User: The target is the Mycobacteriaceae protein "Polyketide cyclase / dehydrase and lipid transport".

Target sequence: MATVVRAVRVAAPAAEVTKVATDPTVVFPIMGSFGRFDFISRHRDGSEQWDLYLNVGSIHVGGRVRVSPLSTDTLIWQSLRGTRQRARIEVTPAGDGATVTMTMQVYFSGRVTGWLTGQLARGILARNMEAGLQQLRHHIEYGPG

Starting minibinder: DEEDEESLSEAERRFLELFRERFGDGDLLEEFEEFADDYIFNSRDPSLAMALDPSSPYFDAERAIDRFYRRILQ

Predicted starting complex, target first:
């Protein structure tokens, strides 16, 4: 199992950042460098089901996830089937702006005890998360233009 | 046999040395890994979470070991 956390500072008011980063219909299309999310359904409690596809090197992380707003400033998803995984996006105020923190936990099938394969997968996941967060920051700071 | 040091970061090497000094050669490393994974995912403080993430540039072996030691004492 690998647990990775990355954060980005966004130069915009926290309320504005929250509105974008914790709405799955908005944030998921923005973070194309992290992965692809396809909407499936919405439940009465406000949670949704999405299909997630992302690549960690040669490892394909994919499956059905349940996506929920855990609170007004936090979006969480967890696997229903496919690759066992869960993730969280959280917005916290930071001076005049906000910090967006993404935390992801993935069970890689056939985990290798050697550091090369385990550390490589963790490192690639971390870079993909960082790239997605930078896309989110750019969208908020400069707009969808 | 010596492990391939080119595959481990300096911080990870230092962590393993400090961990062995503090806890010995037992199986506590697996317990630490479970603790760290749970702590990182449930933390509300991203700087503390990144201190326990070995892929993070902010990884801090002494803070990680001290946090785990406090958990064991409880």
């Amino acid at each position: 199992m690998a647990t990775v956390v990355r954060a980005v500072r966004v130069a915009a008011p926290a309320a504005e950042v929250t509105k974008v980063a914790t709405d799955p219909t908005v944030v998921f299309p923005i973070m194309g460098s992290f992965g692809r999310f396809d909407f499936i359904s919405r439940h009465r409690d406000g949670s949704e089901q999405w299909d997630l596809y992302l690549n960690v090197g040669s490892i394909h992380v994919g499956g059905r996830v349940r996506v929920s707003p855990l609170s007004t400033d936090t979006l969480i998803w967890q696997s229903l089937r496919g690759t066992r995984q869960r993730a969280r996006i959280e917005v916290t105020p930071a001076g005049d702006g906000a910090t967006v923190t993404m935390t992801m936990q993935v069970y890689f099938s056939g985990r290798v005890t050697g550091w090369l394969t385990g550390q490589l997968a963790r490192g690639i996941l971390a870079r993909n998360m960082e790239a997605g967060l930078q896309q989110l920051r750019h969208h908020i700071e400069y707009g969808p233009g | 046999d010596e492990e391939d040091e080119e595959s481990l970061s300096e911080a990870e090497r230092r962590f393993l040395e400090l961990f062995r000094e503090r806890f010995g050669d037992g199986d506590l490393l697996e317990e630490f890994e479970e603790f760290a994974d749970d702590y990182i995912f449930n933390s509300r403080d991203p700087s503390l979470a990144m201190a326990l993430d070995p892929s993070s540039p902010y990884f801090d072996a002494e803070r990680a070991i001290d946090r785990f030691y406090r958990r064991i004492l409880q």

Advisor: All structures and binding effects here are model predictions, not experimental findings.

User: Is the binder worse after E3Y and D53N than the template, meaning the best design so far?

Advisor: Yes, it is predicted to bind worse. Binder loop residue D53 hydrogen-bonds to the backbone of target V5 and forms a salt bridge with target R6, while binder E3 has no stable contact. The variant cannot be placed reliably. Losing the charge at 53 is a plausible cause, though neither replacement is isolated.

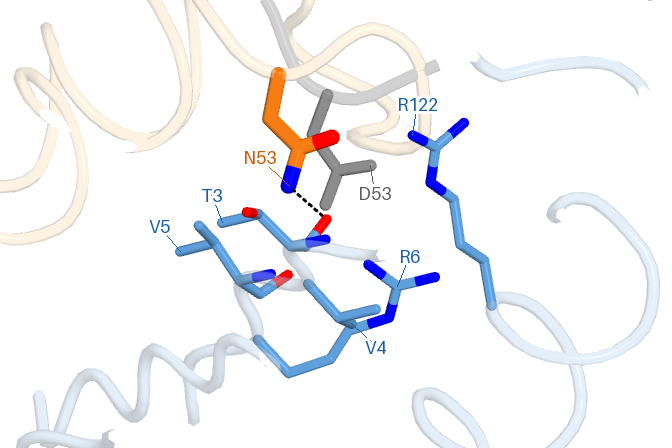
D53N near target T3, V4, V5, R6 and R122, with the old side chain gray, the new one orange and target residues blue. These views use one predicted model apiece and draw its polar contacts as dashes; the description keeps to bonds found in a majority of the models.

User: Is the D4G, S7K, A49T variant a downgrade?

Advisor: Yes, a predicted downgrade, with no dependable binding geometry. In the binder's first helix, D4 has no lasting contact and S7 only grazes target Q119. A49, in helix 4, rests against target V5. Glycine might loosen the helix, or threonine might crowd V5.

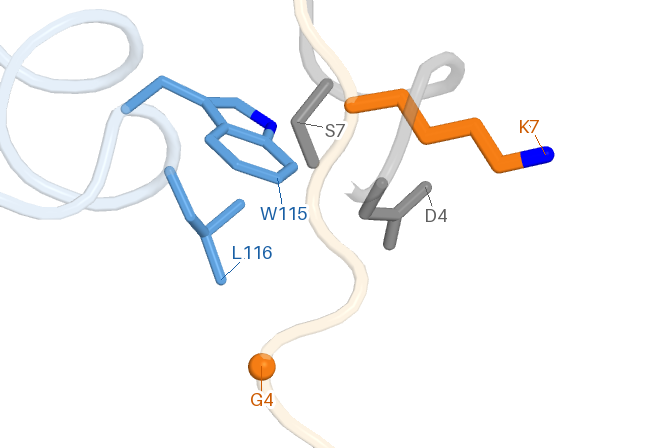
S7K and D4G overlaid on the earlier pose, with target W115 and L116.

User: What would you expect S7F and S43D to do to binding?

Advisor: Probably weaken it. Binder loop residue S43 makes a backbone hydrogen bond to target R88. Aspartate near arginine looks attractive, but the variant's placement is uncertain, so contacts cannot show which replacement hurts.

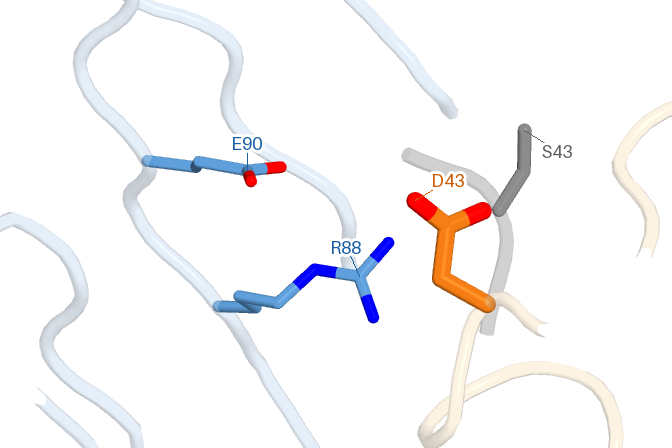
S43D with target R88 and E90.

User: Do E33Q and P54L impair binding?

Advisor: No, predicted binding improves greatly, and this becomes the template. In binder helix 3, E33 has no steady partner, whereas Q33 hydrogen-bonds to and lies against target W115 and R122. In the binder loop, L54 trades proline's contact with target R122 for W115 and Q119. The binder shifts, bringing its S7 against target L120 and its L8 and E12 against Q119, while its S55 loses some contact. An amide and a larger hydrophobic side chain both plausibly suit the surroundings of W115, but their contributions cannot be separated.

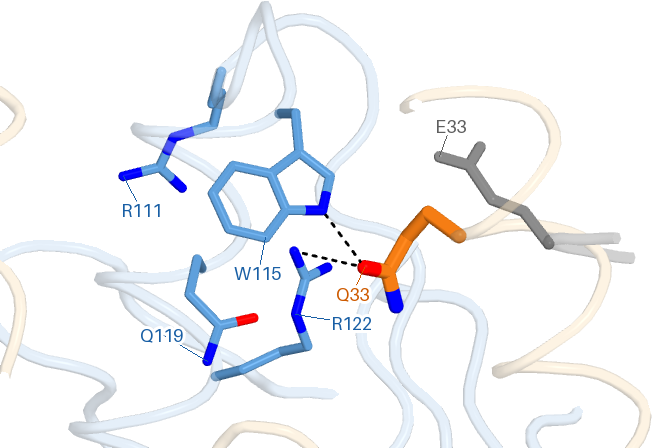
E33Q with target R111, W115, Q119 and R122.

User: Is the binder worse after L16F and Q33K?

Advisor: Yes, it is predicted to bind far worse, and no reliable pose emerges. Binder L16, in helix 2, and Q33 both touch target W115 in the template. Phenylalanine may crowd that ring, while lysine may repel target R122.

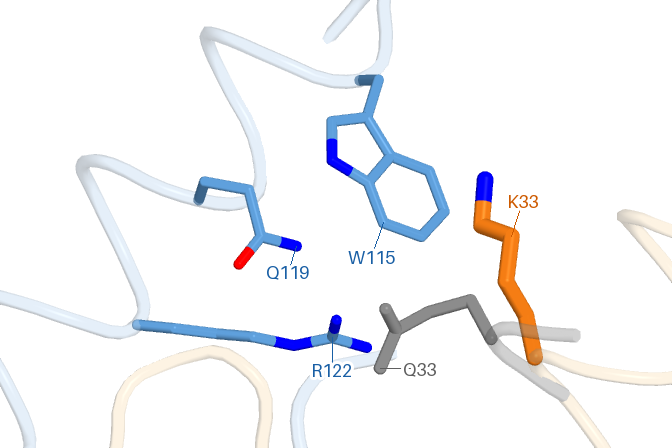
Q33K with target W115, Q119 and R122.

User: Should E5V, D37H and S55M together count as a downgrade?

Advisor: Yes, a large computed downgrade. Binder D37, in helix 3, touches target M1 and hydrogen-bonds to T3, including its backbone. Binder E5 meets target L116, and the S55 backbone bonds to target R6. A bulkier histidine could disrupt the T3 bonds, but the new contacts are too uncertain to say.

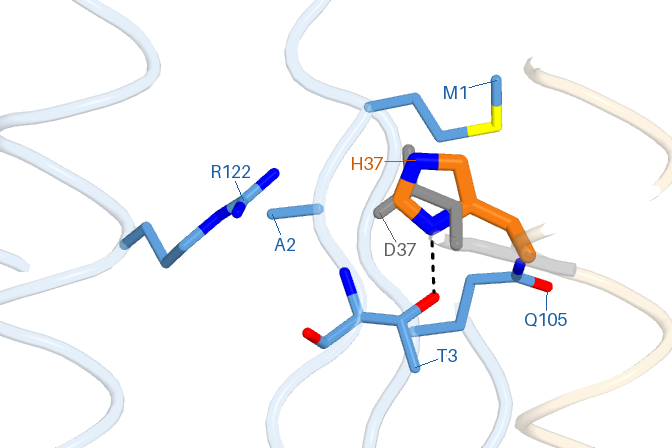
D37H with target M1, A2, T3, Q105 and R122.

User: What should E30F and F41W do to binding strength?

Advisor: Probably nothing, so the template stays. Both sit in binder helix 3. F30 exchanges a hydrogen bond to the backbone of target W115 for packing against G114 and W115. W41 keeps most of phenylalanine's contacts on the target strands but leaves T3. Binder Q33 also loses its packing on W115, and S43 its bond to target R88. Gains and losses may cancel.

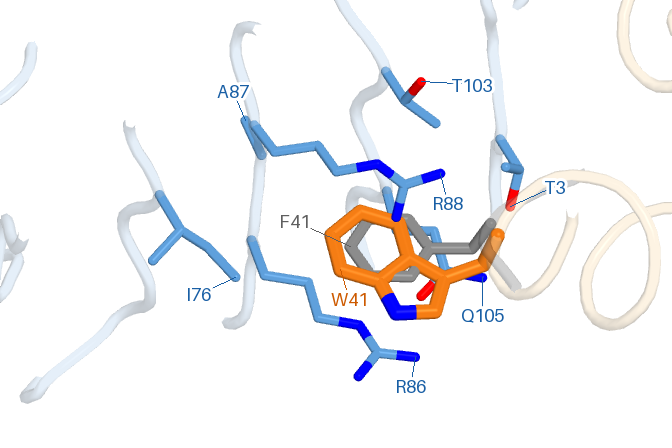
F41W with target T3, I76, R86, A87, R88, T103 and Q105.

User: Do L8F, E12L and F15L impair binding?

Advisor: Yes, modelled binding is severely impaired. In the binder loop, F8 keeps target Q119 but loses L116. In helix 2, L12 gives up glutamate's hydrogen bond to Q119 and, like L15, settles against target W115. Binder Q33 switches a hydrogen bond from target R122 to Q119. Extra hydrophobic contact with W115 apparently cannot replace the original arrangement.

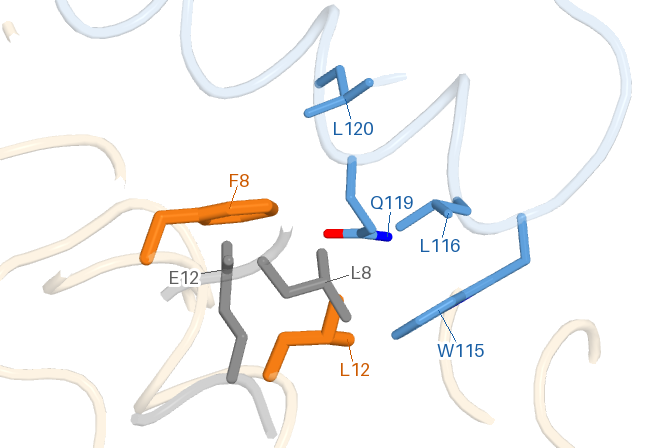
L8F and E12L with target W115, L116, Q119 and L120, the old binder overlaid on the new pose.

User: Do L16F, D27E and R63A reduce the binder's hold?

Advisor: Yes, the predicted hold is much reduced. Binder position 16 still touches target W115, and positions 27 and 63 have no stable contact before or after. However, binder L8 and E12 lose target Q119. L16F now appears in two poor variants, suggesting that its bulk displaces neighbors, though it is not tested alone.

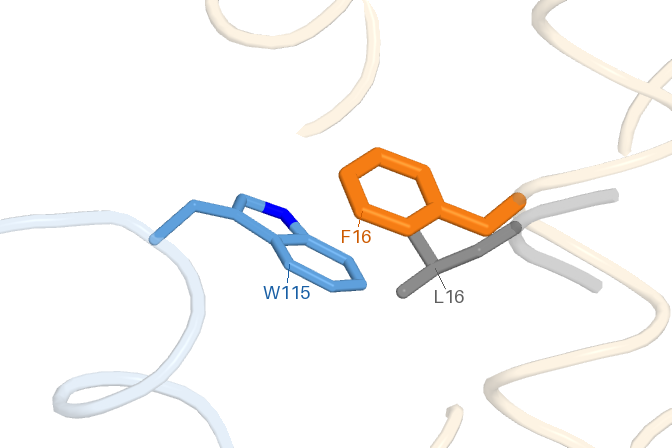
L16F with target W115.

User: Is S55T a gain-of-affinity replacement?

Advisor: Yes, predicted affinity improves, and T55 joins the template. This binder loop residue keeps its backbone hydrogen bond to target R6, adds another bond to R6, and nestles against target R122 and A126. Threonine retains a hydroxyl, and its extra methyl group probably supplies the packing.

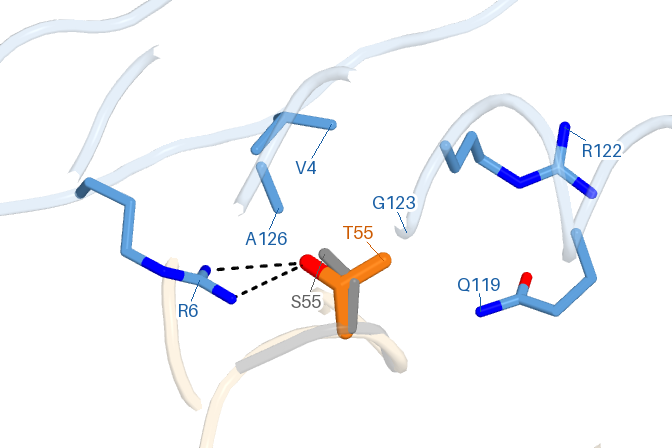
S55T with target V4, R6, Q119, R122, G123 and A126.

User: Is the binder worse after L29Q, F41M and L54I?

Advisor: Yes, it is expected to bind far worse. Binder Q29 still meets target W115, though with a more polar side chain. M41 loses target T103, and I54 loses Q119. Binder E5, S7 and L8 also shed contacts with the target helix. Side-chain shape may matter here, but no single replacement can be blamed.

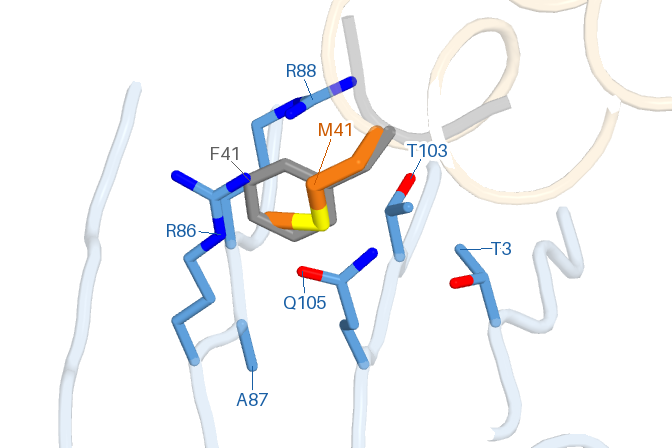
F41M with target T3, R86, A87, R88, T103 and Q105.

User: Is E12R a downgrade from the template?

Advisor: Yes, a steep predicted downgrade. Binder R12 lies against target W115 and Q119 but lacks glutamate's hydrogen bond to Q119, and the binder's first helix loses contacts with target L116 and L120. This lone replacement suggests that the shorter, acidic side chain helps seat that end of the binder.

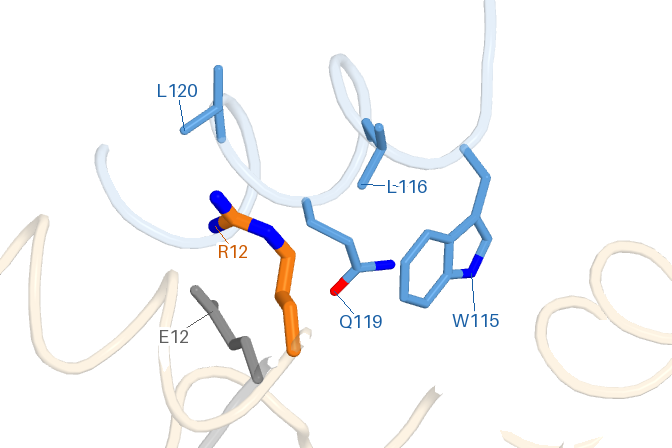
E12R with target W115, L116, Q119 and L120.

User: What do you expect D1L, S7L and F41W to do to binding?

Advisor: Probably strengthen it, and all three enter the template. Binder D1 only brushes target L116, and L1 has no steady partner. L7 keeps serine's contact with target L120, now pairing two hydrophobic side chains. W41 leaves target T3 but adds packing against A87 and R88, retaining R86, T103 and Q105. The broader ring may help, but F41W brings no net gain alongside E30F, so the credit belongs to the set.

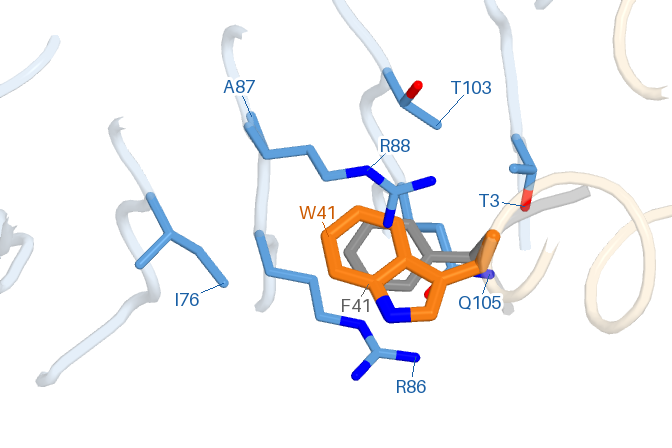
F41W among target T3, I76, R86, A87, R88, T103 and Q105.

User: Does L52F impair binding?

Advisor: No, predicted binding is left intact. Neither side chain at this position in binder helix 4 makes a lasting target contact, which probably explains the tolerance. The template keeps L52.

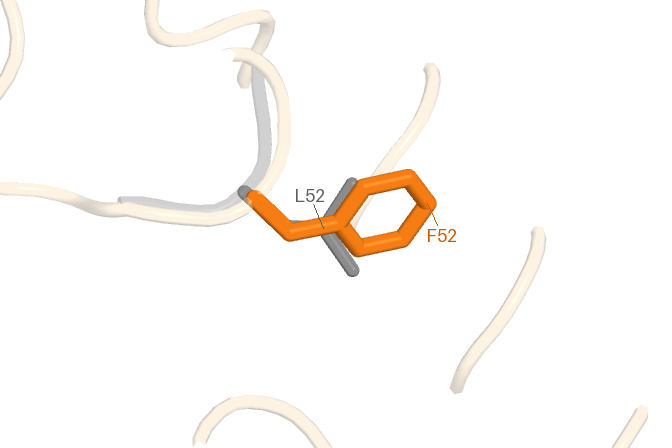
L52F, with no target residue near enough to draw.

User: Does L8V loosen the hold on the target?

Advisor: Yes, the computed hold is reduced. Binder L8 reaches target L116 and Q119, while V8 reaches neither. Hydrogen bonds from binder E12, E30 and Q33 to target Q119, W115 and R122, respectively, also disappear. Valine seems too short to brace this loop against the target helix.

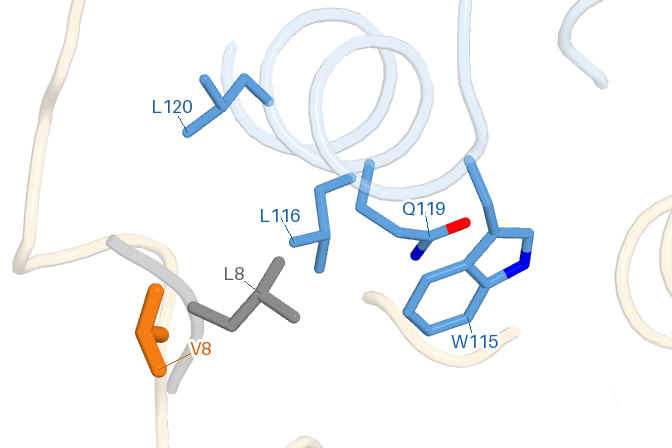
L8V with target W115, L116, Q119 and L120.

User: Does A49Y bring a gain in affinity?

Advisor: No, it sharply reduces predicted affinity. Binder Y49 touches target V5 as alanine does, but binder P46 loses target T101, and D37 loses its bond to the backbone of target T3. The large ring probably wedges helix 4 away from the strands.

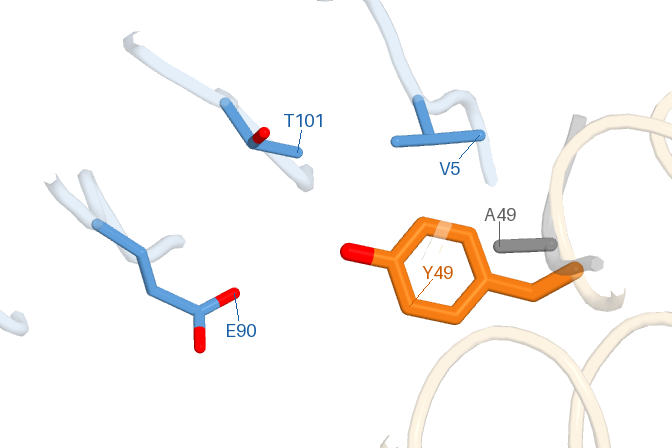
A49Y with target V5, E90 and T101.

User: Is the binder worse after E3I and D27S?

Advisor: Yes, it is predicted to bind worse. Neither binder position, in helix 1 and a loop respectively, holds the target before or after. Binder L8 and E12 lose target Q119, but the contacts do not explain how these replacements cause that.

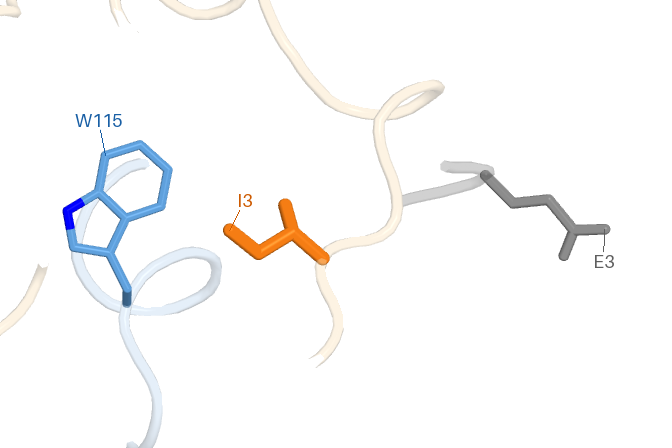
E3I with target W115, the old binder overlaid on the new pose.

User: Is E12S with M50F a downgrade?

Advisor: Yes, a large one in the prediction. Binder S12 loses glutamate's grip on target Q119, while F50, in helix 4, spreads from target V5 onto R6 and A7. Binder P46 leaves target T101, and E30 and Q33 each lose a hydrogen bond. Either replacement could be responsible. Binder D37 gains a salt bridge to target R122, as in several other weakened variants, so that bridge may signal a less favorable seating.

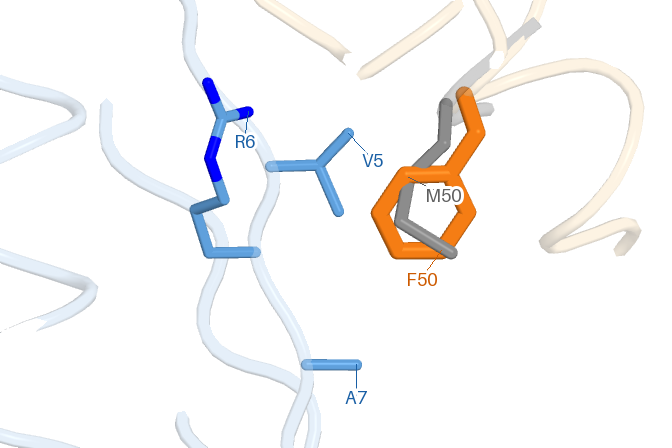
M50F with target V5, R6 and A7.

User: What would M50Q do to binding strength, if anything?

Advisor: Probably nothing, and the template keeps M50. Binder Q50 rests on target V5 just as methionine does, suggesting that a flexible side chain of similar length suffices.

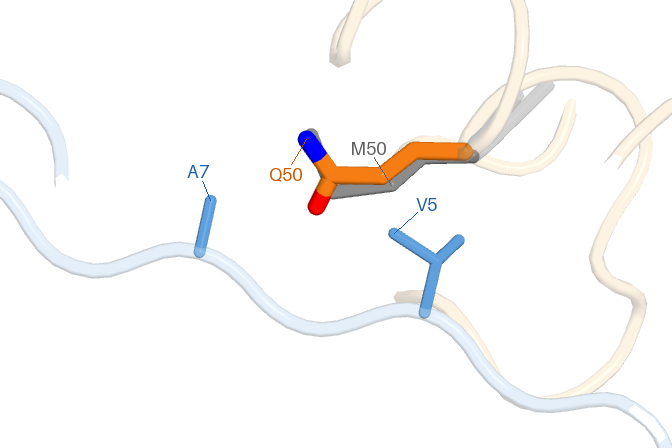
M50Q with target V5 and A7.

User: Which design is best across these trials?

Advisor: The template carrying D1L, S7L, E33Q, F41W, P54L and S55T. It is predicted to bind far better than the start, with a confidently modelled interface.

Final sequence: LEEDEELLSEAERRFLELFRERFGDGDLLEEFQEFADDYIWNSRDPSLAMALDLTSPYFDAERAIDRFYRRILQ

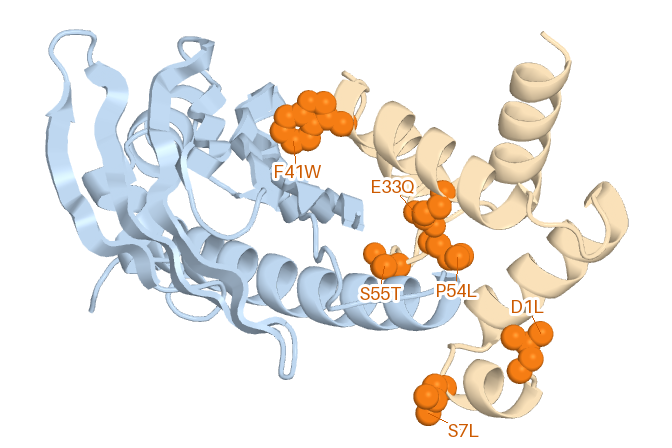
The final complex, with the target pale blue, the binder pale orange and side chains that differ from the start as orange spheres.

User: What does this target want from a binder?

Advisor: The predictions favor covering two surfaces together. On the target helix, W115, L116 and L120 take hydrophobic partners, here binder leucines at 7, 8, 16, 29 and 54. Polar binder residues appear to set the alignment: E12 bonds to target Q119, and Q33 to W115 and R122.

On the target strands, the predictions favor a large aromatic at binder 41 against target R86 to R88, T103 and Q105, and a small alanine at binder 49 against target V5. The best design also keeps its D37 against target T3 and its D53 against target R6, with T55 linking R6 to the helix. Binder 50 tolerates glutamine, and 52 phenylalanine.

Single replacements argue against valine at binder 8, arginine at 12 and tyrosine at 49. Combined trials caution, less firmly, against phenylalanine at 16, lysine at 33 and removing the acids at 37 and 53. A new contact is not expected to help when it costs the established ones around target Q119.